Antibody variants against an FeS cluster biogenesis protein

A helix-borne phenylalanine, met by leucines of the antibody's heavy chain, marks this site on a Bacillaceae FeS cluster biogenesis domain-containing protein. Every structure and binding verdict here comes from computation, not experiment.

Target: MVFEISQSAANFYKNEFDLQNNEAIRLFVRGAEGFFLGVEKGELEQEAHIFEMNGVKFFINENDLWHFEGKKLDFCSKSEAMILS

Starting antibody Fv: VH: QVQLVQSGAEVKKPGSSVKVSCKASGGSFLIVAISWVRQAPGQGLEYLGWIDPLMRTEKYNEKFKGRVTITADKSTSTAYMELSSLRSEDTAVYYCARGPEGFSFLNGLEYWGQGTMVTVSS VL: DVVMTQSPLSLPVTLGQPASISCRSSQSLLDKDGDYLLYWFQQRPGQSPRRLIYKASNRSSGVPDRFSGSGSGTDFTLKISRVEAEDVGVYYCMQGLYFPYTFGQGTKLEIK

The two are predicted to dock like this:
């Protein structure tokens, strides 16, 4: 599994969700066609794939992994856009 | 408290365009998707499309192919829907809607604007 | 597109009596997480739609517990255990799994 989260993306979501010490961010896919990145606060599940950046924990559950394989989540400060590419 | 306030009613001629605004307040504009839905007089609801302001992505119902454009201005927390080449069949109330935090935009039709009546007179 | 079919389209109900609205989809609404992406909205006369139920059975905040949703696969039901005067309006189901997302035709609830 190759997936990257930039420092800028992690910092953006940390601030936007006002995360507390025990909270993590779930990354997931919504819809049958898989067009959409889902982001929400959540608790870690036993078989989740965990990514940590800058003290912020993210997790991807097994049934979502296909969407993230080989990608990077990055917040581009110049364009002020979140990019998953 | 989340609120969506839309621009006022409009009367348009066939062939022209209309641009409806939807200003969001109370909560984050950047971690939600904004949807647009319309309702012709005496008819049901029809989904037009959505925008994700943070990811700068949008998707349109192909029924409106090329006539609908959805945009967002992050600095004013405002989404816009523009419908071009107007026809009398486009007479409807146009709604914006959003959900709670996160980009699960279908859980996201929790909050609705007040609606904007667009009348296309022949 | 997924077709959403509601029945009945007109529902006269005596105050205090139960009401039930059926919604059927042309395809299963089960997503990869085991959720049914089926939603119910209420539109009172002259008002914007209001979400009542999300993911088939979850009540939205502020929705009275006399409203409940159930169902699976392609068949879903909205129930009102005791109809009140404020419940007058049109009820819509919506599927959120296959774009474009689609609504049922609406069920007009009236007090008789």
């Amino acid at each position: 599994m190759v997936f990257e989260i930039s420092q800028s993306a992690a910092n953006f979501y940390k601030n936007e969700f006002d995360l507390q010490n025990n909270e993590a961010i779930r990354l997931f896919v919504r819809g049958a066609e898989g067009f959409f990145l889902g982001v929400e606060k959540g608790e870690l599940e036993q078989e989740a794939h965990i990514f940590e950046m800058n003290g912020v924990k993210f997790f991807i559950n097994e049934n979502d992994l296909w969407h993230f394989e080989g990608k990077k989540l990055d917040f581009c400060s110049k364009s002020e856009a979140m990019i998953l590419s | 408290q989340v609120q969506l306030v839309q621009s006022g009613a409009e009367v348009k001629k066939p062939g022209s365009s209309v641009k409806v605004s939807c200003k969001a307040s109370g909560g984050s504009f950047l971690i939600v998707a904004i949807s647009w839905v319309r309702q012709a007089p005496g008819q049901g609801l029809e989904y037009l499309g959505w925008i994700d302001p943070l990811m700068r992505t949008e998707k349109y119902n192909e029924k409106f192919k090329g006539r609908v454009t959805i945009t967002a201005d992050k600095s004013t927390s405002t989404a816009y829907m523009e419908l071009s080449s107007l026809r009398s069949e486009d007479t409807a109330v146009y709604y914006c809607a959003r959900g709670p935090e996160g980009f699960s935009f279908l859980n996201g039709l929790e909050y609705w604007g007040q609606g904007t009546m667009v009348t296309v007179s022949s | 597109d997924v077709v959403m079919t509601q029945s009945p389209l007109s529902l006269p109900v005596t105050l205090g009596q139960p009401a039930s609205i059926s919604c059927r989809s042309s395809q299963s609404l089960l997503d990869k997480d085991g959720d049914y992406l089926l939603y119910w909205f209420q539109q009172r006369p002259g008002q914007s739609p209001r979400r009542l139920i999300y993911k088939a059975s979850n009540r939205s905040s502020g929705v009275p517990d006399r409203f409940s949703g159930s169902g699976s696969g392609t068949d879903f039901t909205l129930k009102i255990s005791r109809v009140e005067a404020e419940d007058v309006g049109v009820y819509y189901c919506m599927q959120g799994l296959y774009f474009p997302y689609t609504f049922g035709q609406g069920t007009k609830l009236e007090i008789k």

Numbering is sequential along each chain. Antibody residues are marked heavy or light, and all others, such as that phenylalanine, Phe12, are the target's. Each design is built on and compared with the reference, the best design so far.

What does heavy L54F do?

Prediction: It underperforms in silico. In CDR-H2, heavy Leu54 nestles among Phe12, Tyr13, Phe75 and Met82. Phenylalanine keeps the backbone hydrogen bond with Met82 but packs only against Phe12, which heavy Leu30 no longer reaches. The ring probably fits this hydrophobic pocket poorly.

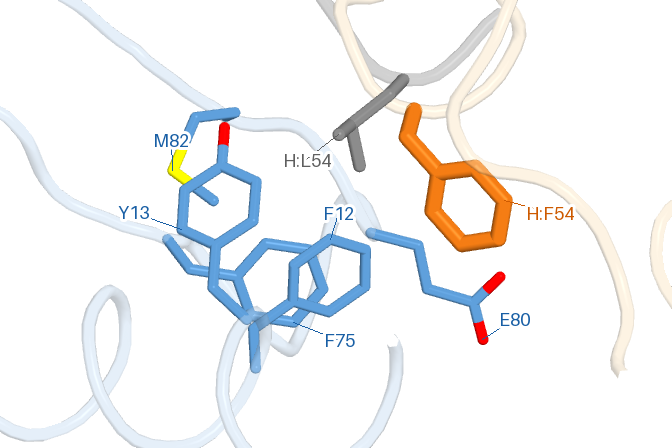
Heavy L54F, with the old side chain gray, the new one orange, and target Phe12, Tyr13, Phe75 and Met82 blue. Here and below, any dashes link polar atoms that lie close in one sampled model; the description keeps to bonds found in a majority of the models.

How does heavy S104Y fare?

Prediction: It is predicted to be tolerated, and the reference stays. This CDR-H3 position meets Phe28 with either residue. Tyrosine adds a hydrogen bond from its backbone to Glu40, without evident benefit.

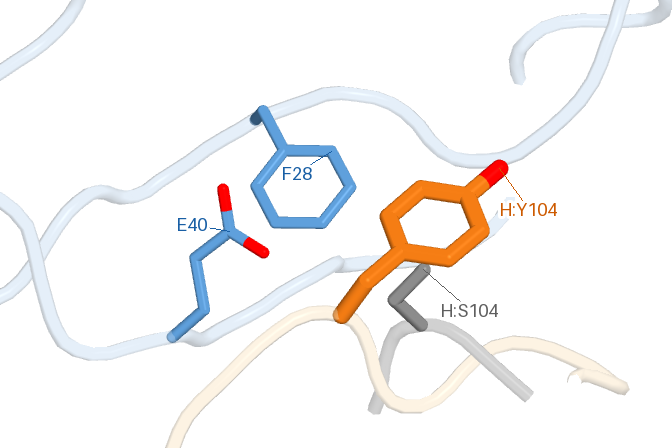
Heavy S104Y beside Phe28 and Glu40, with the old antibody overlaid on the new pose.

What follows from heavy V32Y?

Prediction: It outperforms in silico and becomes the reference. Neither residue at this CDR-H1 position holds a lasting target contact. Heavy Ile31 shifts from Phe17 to Phe12, and heavy Arg56 settles against Ser79. The benefit may be indirect, through loop shape.

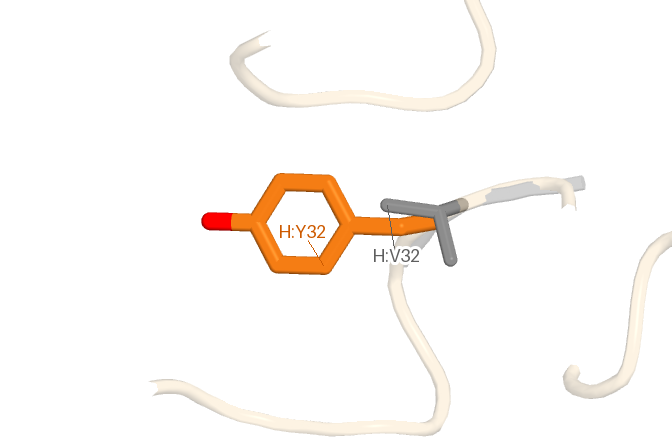
Heavy V32Y, with no target residue near enough to draw.

Does heavy S104N matter?

Prediction: The computed standing is about the same, so serine stays. Heavy Ser104 only grazes Phe28, Val39 and Glu40, and asparagine merely brushes Val39. Neither engages the target strands firmly here.

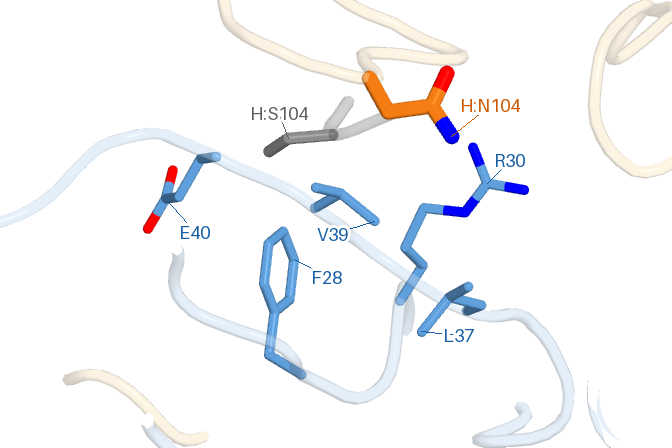
Heavy S104N near Phe28, Val39 and Glu40.

What about light K32R?

Prediction: It is predicted to be tolerated but is not kept. In CDR-L1, lysine contacts Val29 and Asn63 and forms a salt bridge with Asp64, while lying near the like-charged Arg26. Arginine instead hydrogen-bonds to the backbones of Gly31 and Ala32, apparently an even trade.

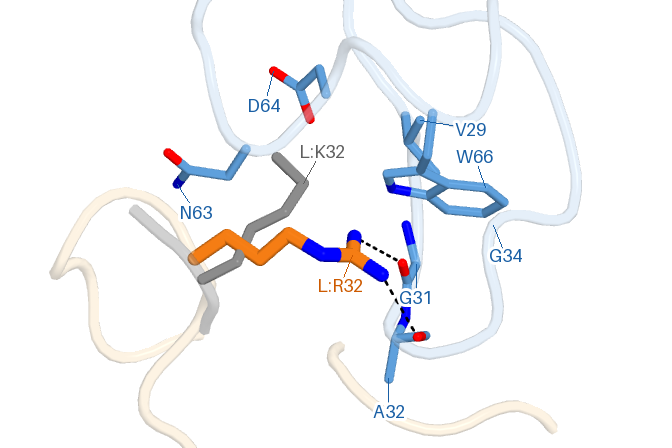
Light K32R with Val29, Gly31, Ala32, Asn63 and Asp64.

How does heavy G102R+S104D with light D33G compare?

Prediction: The set is predicted to be damaging. Light Gly33 escapes the like-charged Asp64 but forfeits the salt bridge to Arg26. Heavy Arg102 only skims Glu40 and Lys41, and heavy Asp104 loses serine's faint contacts. Packing on Phe28 and Phe36 also lapses elsewhere, and no single mutation can be blamed.

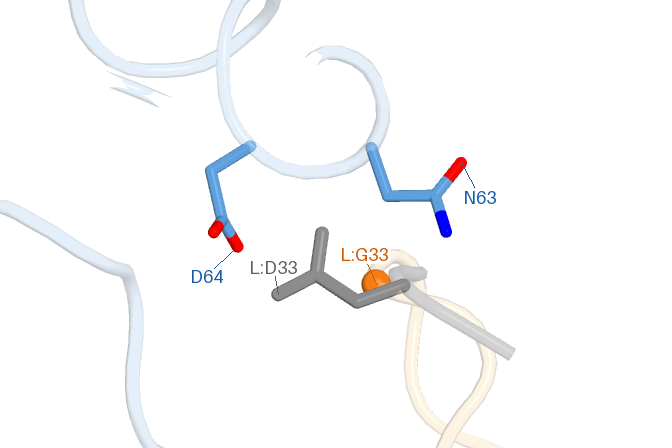
Light D33G near Asn63 and Asp64, with the old antibody overlaid on the new pose.

What is the effect of heavy E101W?

Prediction: It is neutral in silico, and the reference stands. Glutamate at this CDR-H3 position scarcely reaches Lys41, whereas tryptophan lies against both Lys41 and Phe17. The contacts do not explain why this brings no gain.

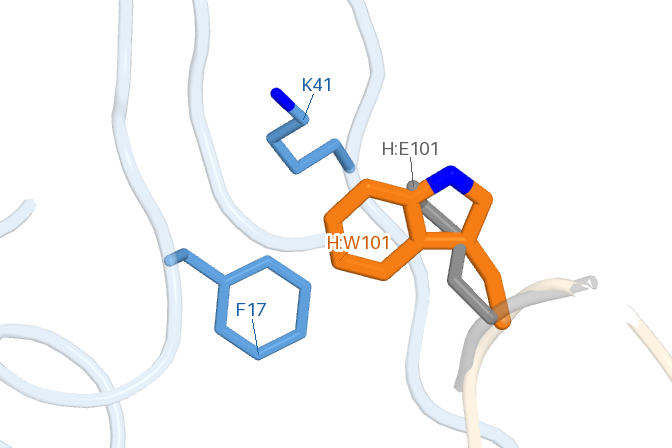
Heavy E101W beside Phe17 and Lys41.

What happens with heavy R56E and light Y98G?

Prediction: The pair is predicted to be advantageous and is carried forward. Heavy Glu56 in CDR-H2 stays against Ala81 but lacks arginine's hydrogen bond to Ser79. In CDR-L3, light Gly98 and Leu97 let go of Ala32. Meanwhile light Lys32 bonds to the Val29 backbone, and heavy Leu106 moves from Phe28 to Arg30. These shifts neither clearly explain the gain nor single out a mutation.

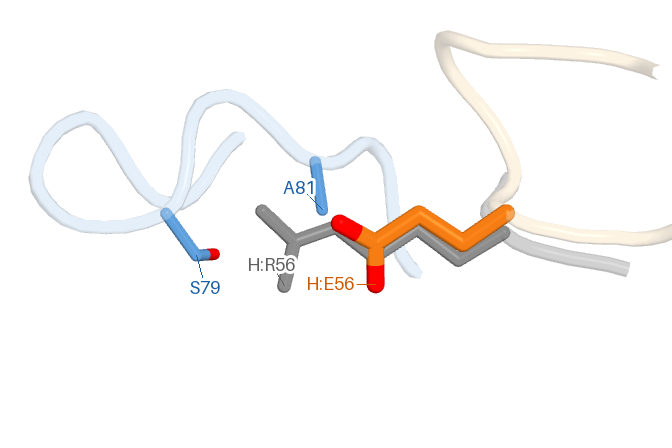
Heavy R56E beside Ser79 and Ala81.

How does heavy L30R+L106K do?

Prediction: It is predicted to destabilize the complex. Heavy Leu30 rests on Phe12 and Glu80, while arginine keeps Phe12 and forms salt bridges with Glu16 and Glu80. Heavy Lys106 gives up leucine's contact with Arg30 and approaches Arg26. Repulsion there, or the cost of desolvating arginine, may outweigh the bridges.

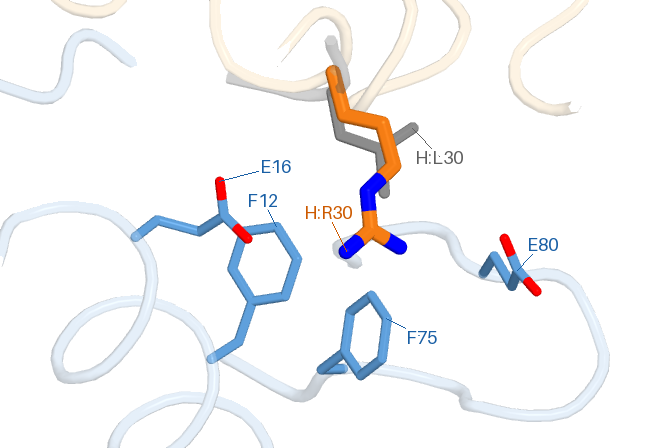
Heavy L30R among Phe12, Glu16, Phe75 and Glu80.

Where does heavy L54V+E101Y with light L97R land?

Prediction: This design underperforms in silico. The shorter heavy Val54 no longer reaches Tyr13. Heavy Tyr101 loses the salt bridge that glutamate makes with Lys41 in the current reference, and light Arg97 hardly meets Ala32. Either loss could matter, and new contacts with Glu33 elsewhere seem not to compensate.

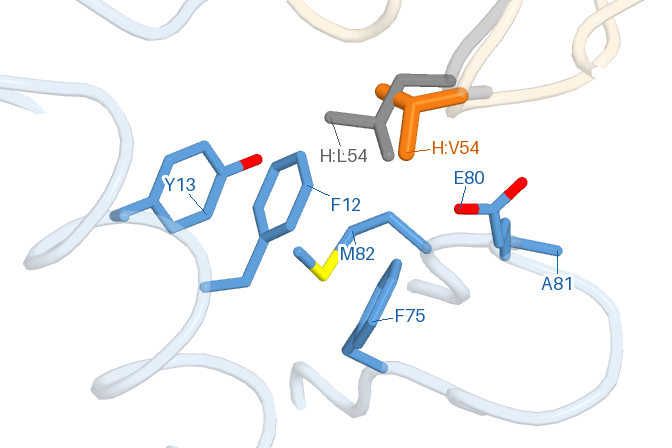
Heavy L54V among Phe12, Tyr13, Phe75, Ala81 and Met82.

What comes of heavy S28Y+M55L+F103Y?

Prediction: The combination is predicted to be damaging. Heavy Tyr28 trades serine's hydrogen bond to Glu16 for one to the Asn15 backbone, and heavy Leu55 preserves contact with Leu37 and Met82. Heavy Tyr103 turns to Phe17, abandoning Arg30 and a backbone bond with Val39. Losing that strand pairing is one plausible cause.

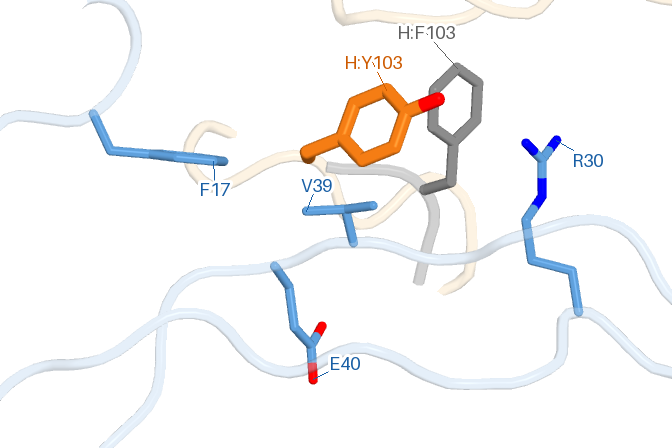
Heavy F103Y with Phe17, Arg30 and Val39, the old antibody overlaid on the new pose.

How does heavy F103S+S104N with light G96D fare?

Prediction: It is predicted to stabilize the complex and becomes the reference. Heavy Ser103 hydrogen-bonds to Glu40, and heavy Phe105 takes over the Arg30 contact. Heavy Asn104 leaves serine's partners, Phe28 and Glu40, to lie over Gly38 and bond with the backbones of Leu37 and Val39. Heavy Gly102 pairs with the Lys41 backbone, while light Asp96 makes no lasting contact. Since heavy S104N alone is neutral in an earlier reference, this fit along the strand probably depends on its surroundings.

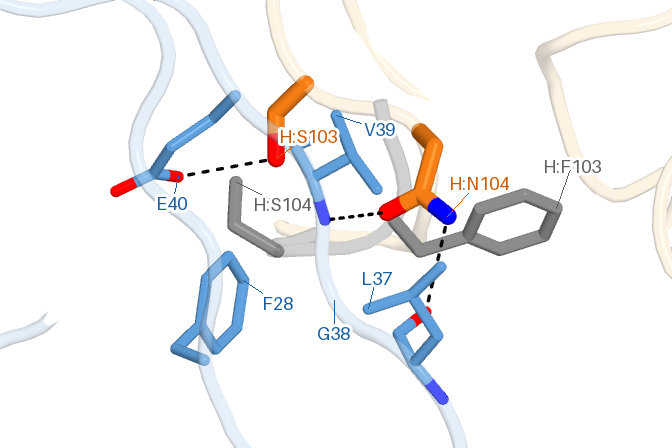
Heavy F103S+S104N along Leu37 to Glu40, with the old antibody overlaid on the new pose.

What does heavy S103H+N104S+F105R do?

Prediction: It underperforms in silico. The hydrogen bonds to Leu37, Val39, Glu40 and Lys41 disappear, as does the packing against Arg30, leaving the new residues only glancing contacts. CDR-H3 appears to loosen from the strand, though each mutation's share is unknown.

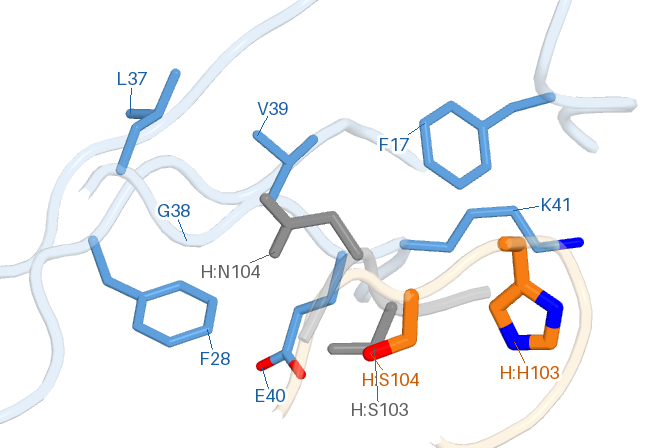
Heavy S103H+N104S near Phe17 and Leu37 to Lys41.

What about heavy E56Q with light K32I+F99N?

Prediction: Together they are predicted to destabilize the complex. Heavy Gln56 still meets Ala81, and light Asn99 grazes Glu33 as phenylalanine does. Light Ile32 rests on Asn63 but lacks the Asp64 salt bridge and the bond to Val29. Arginine is tolerated here without that bridge, so losing polar bonding in general may be the problem.

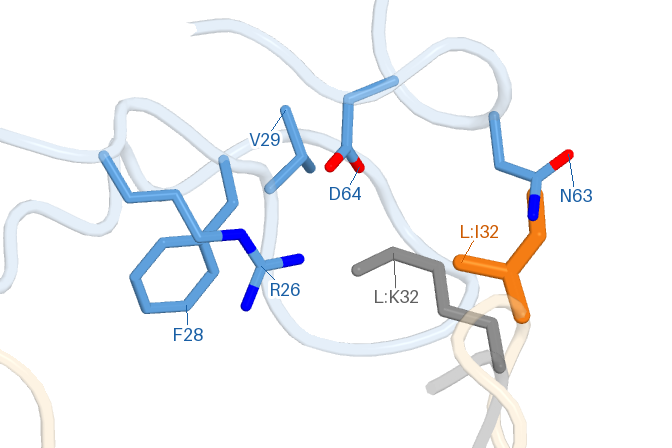
Light K32I with Arg26, Val29, Asn63 and Asp64.

Does heavy L30F change anything?

Prediction: It is predicted to be damaging. Phenylalanine touches Phe12 and Glu80 just as leucine does, but heavy Lys74 in the framework stops packing against Glu80. The larger ring may crowd this corner.

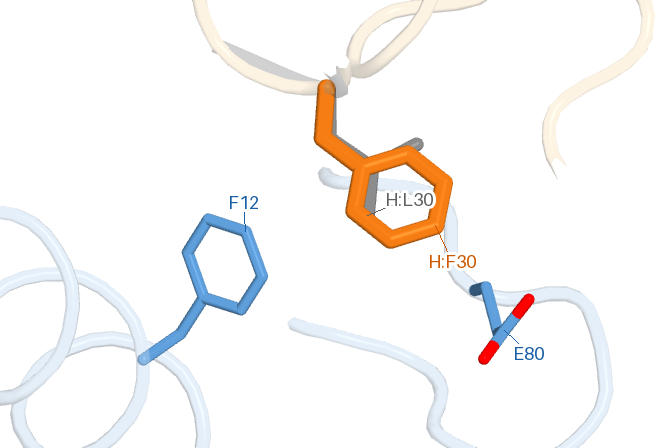
Heavy L30F beside Phe12 and Glu80.

How does heavy N104I compare?

Prediction: Isoleucine underperforms in silico. It keeps the main-chain pairing with Val39 and reaches Phe17, but cannot reproduce asparagine's side-chain bonds to the Leu37 and Val39 backbones. In this loop arrangement, the amide seems worth more than hydrophobic contact.

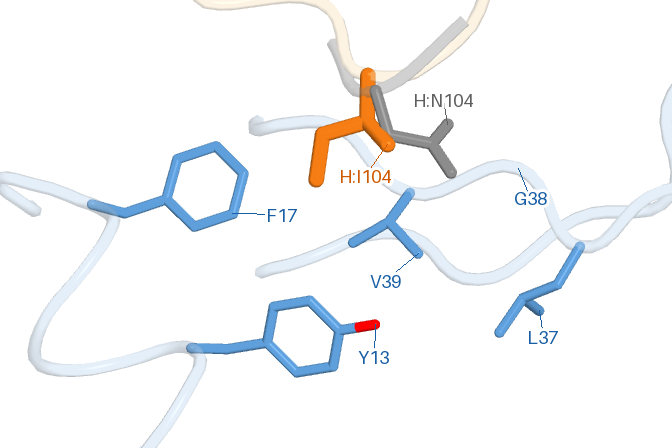
Heavy N104I with Phe17, Leu37, Gly38 and Val39.

What follows from heavy F105Y?

Prediction: It is predicted to be tolerated, leaving the reference in place. Tyrosine retains Arg30, adds contact with Phe28 and hydrogen-bonds to the Gly31 backbone. Either ring appears adequate.

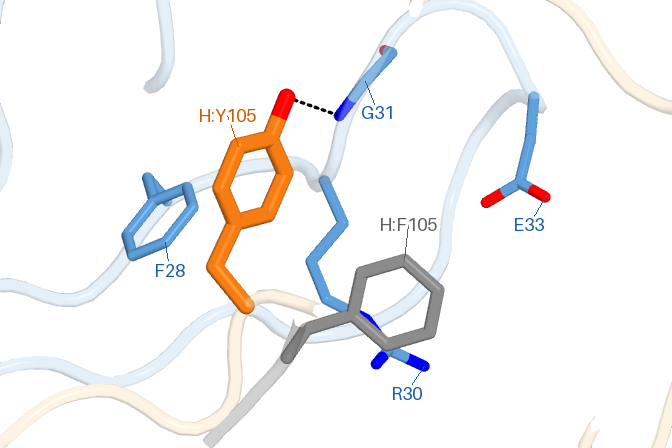
Heavy F105Y near Phe28, Arg30 and Gly31.

The best design overall carries heavy V32Y+R56E+F103S+S104N and light G96D+Y98G. It far outperforms the start in silico, and its interface is modelled with confidence.

Its sequence: VH: QVQLVQSGAEVKKPGSSVKVSCKASGGSFLIYAISWVRQAPGQGLEYLGWIDPLMETEKYNEKFKGRVTITADKSTSTAYMELSSLRSEDTAVYYCARGPEGSNFLNGLEYWGQGTMVTVSS VL: DVVMTQSPLSLPVTLGQPASISCRSSQSLLDKDGDYLLYWFQQRPGQSPRRLIYKASNRSSGVPDRFSGSGSGTDFTLKISRVEAEDVGVYYCMQDLGFPYTFGQGTKLEIK

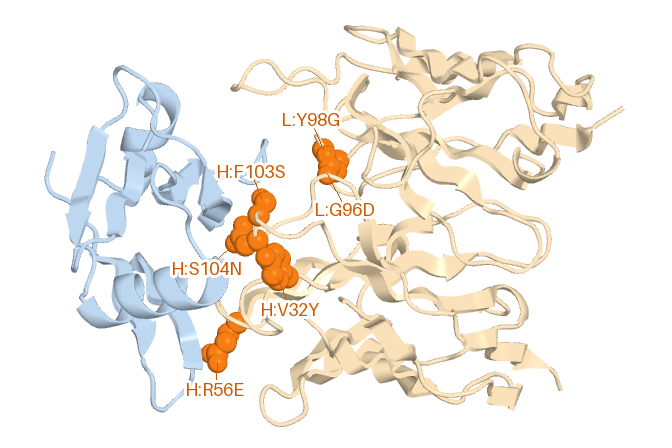
The whole complex, with the target pale blue, the antibody pale orange and side chains that differ from the start as orange spheres.

What does this target want from a binder? Around Phe12, the predictions favor medium-sized aliphatic side chains: heavy Leu30, Ile31 and Leu54, with heavy Met55 against Leu37 and Met82. Tyrosine is preferred to valine at heavy 32, despite making no steady contact.

Along Leu37 to Lys41, they favor a CDR-H3 that hydrogen-bonds to the strand through heavy Gly102, Ser103 and Asn104, followed by an aromatic ring at heavy 105 against Arg30. Near Arg26 and Asp64, they favor lysine or arginine at light 32 and, less certainly, aspartate at light 33.

The predictions argue against phenylalanine at heavy 30 or 54 and isoleucine at heavy 104. Combined mutations also suggest avoiding a shorter side chain at heavy 54, added positive charge near Arg26, and removal of the polar side chains at light 32 and 33.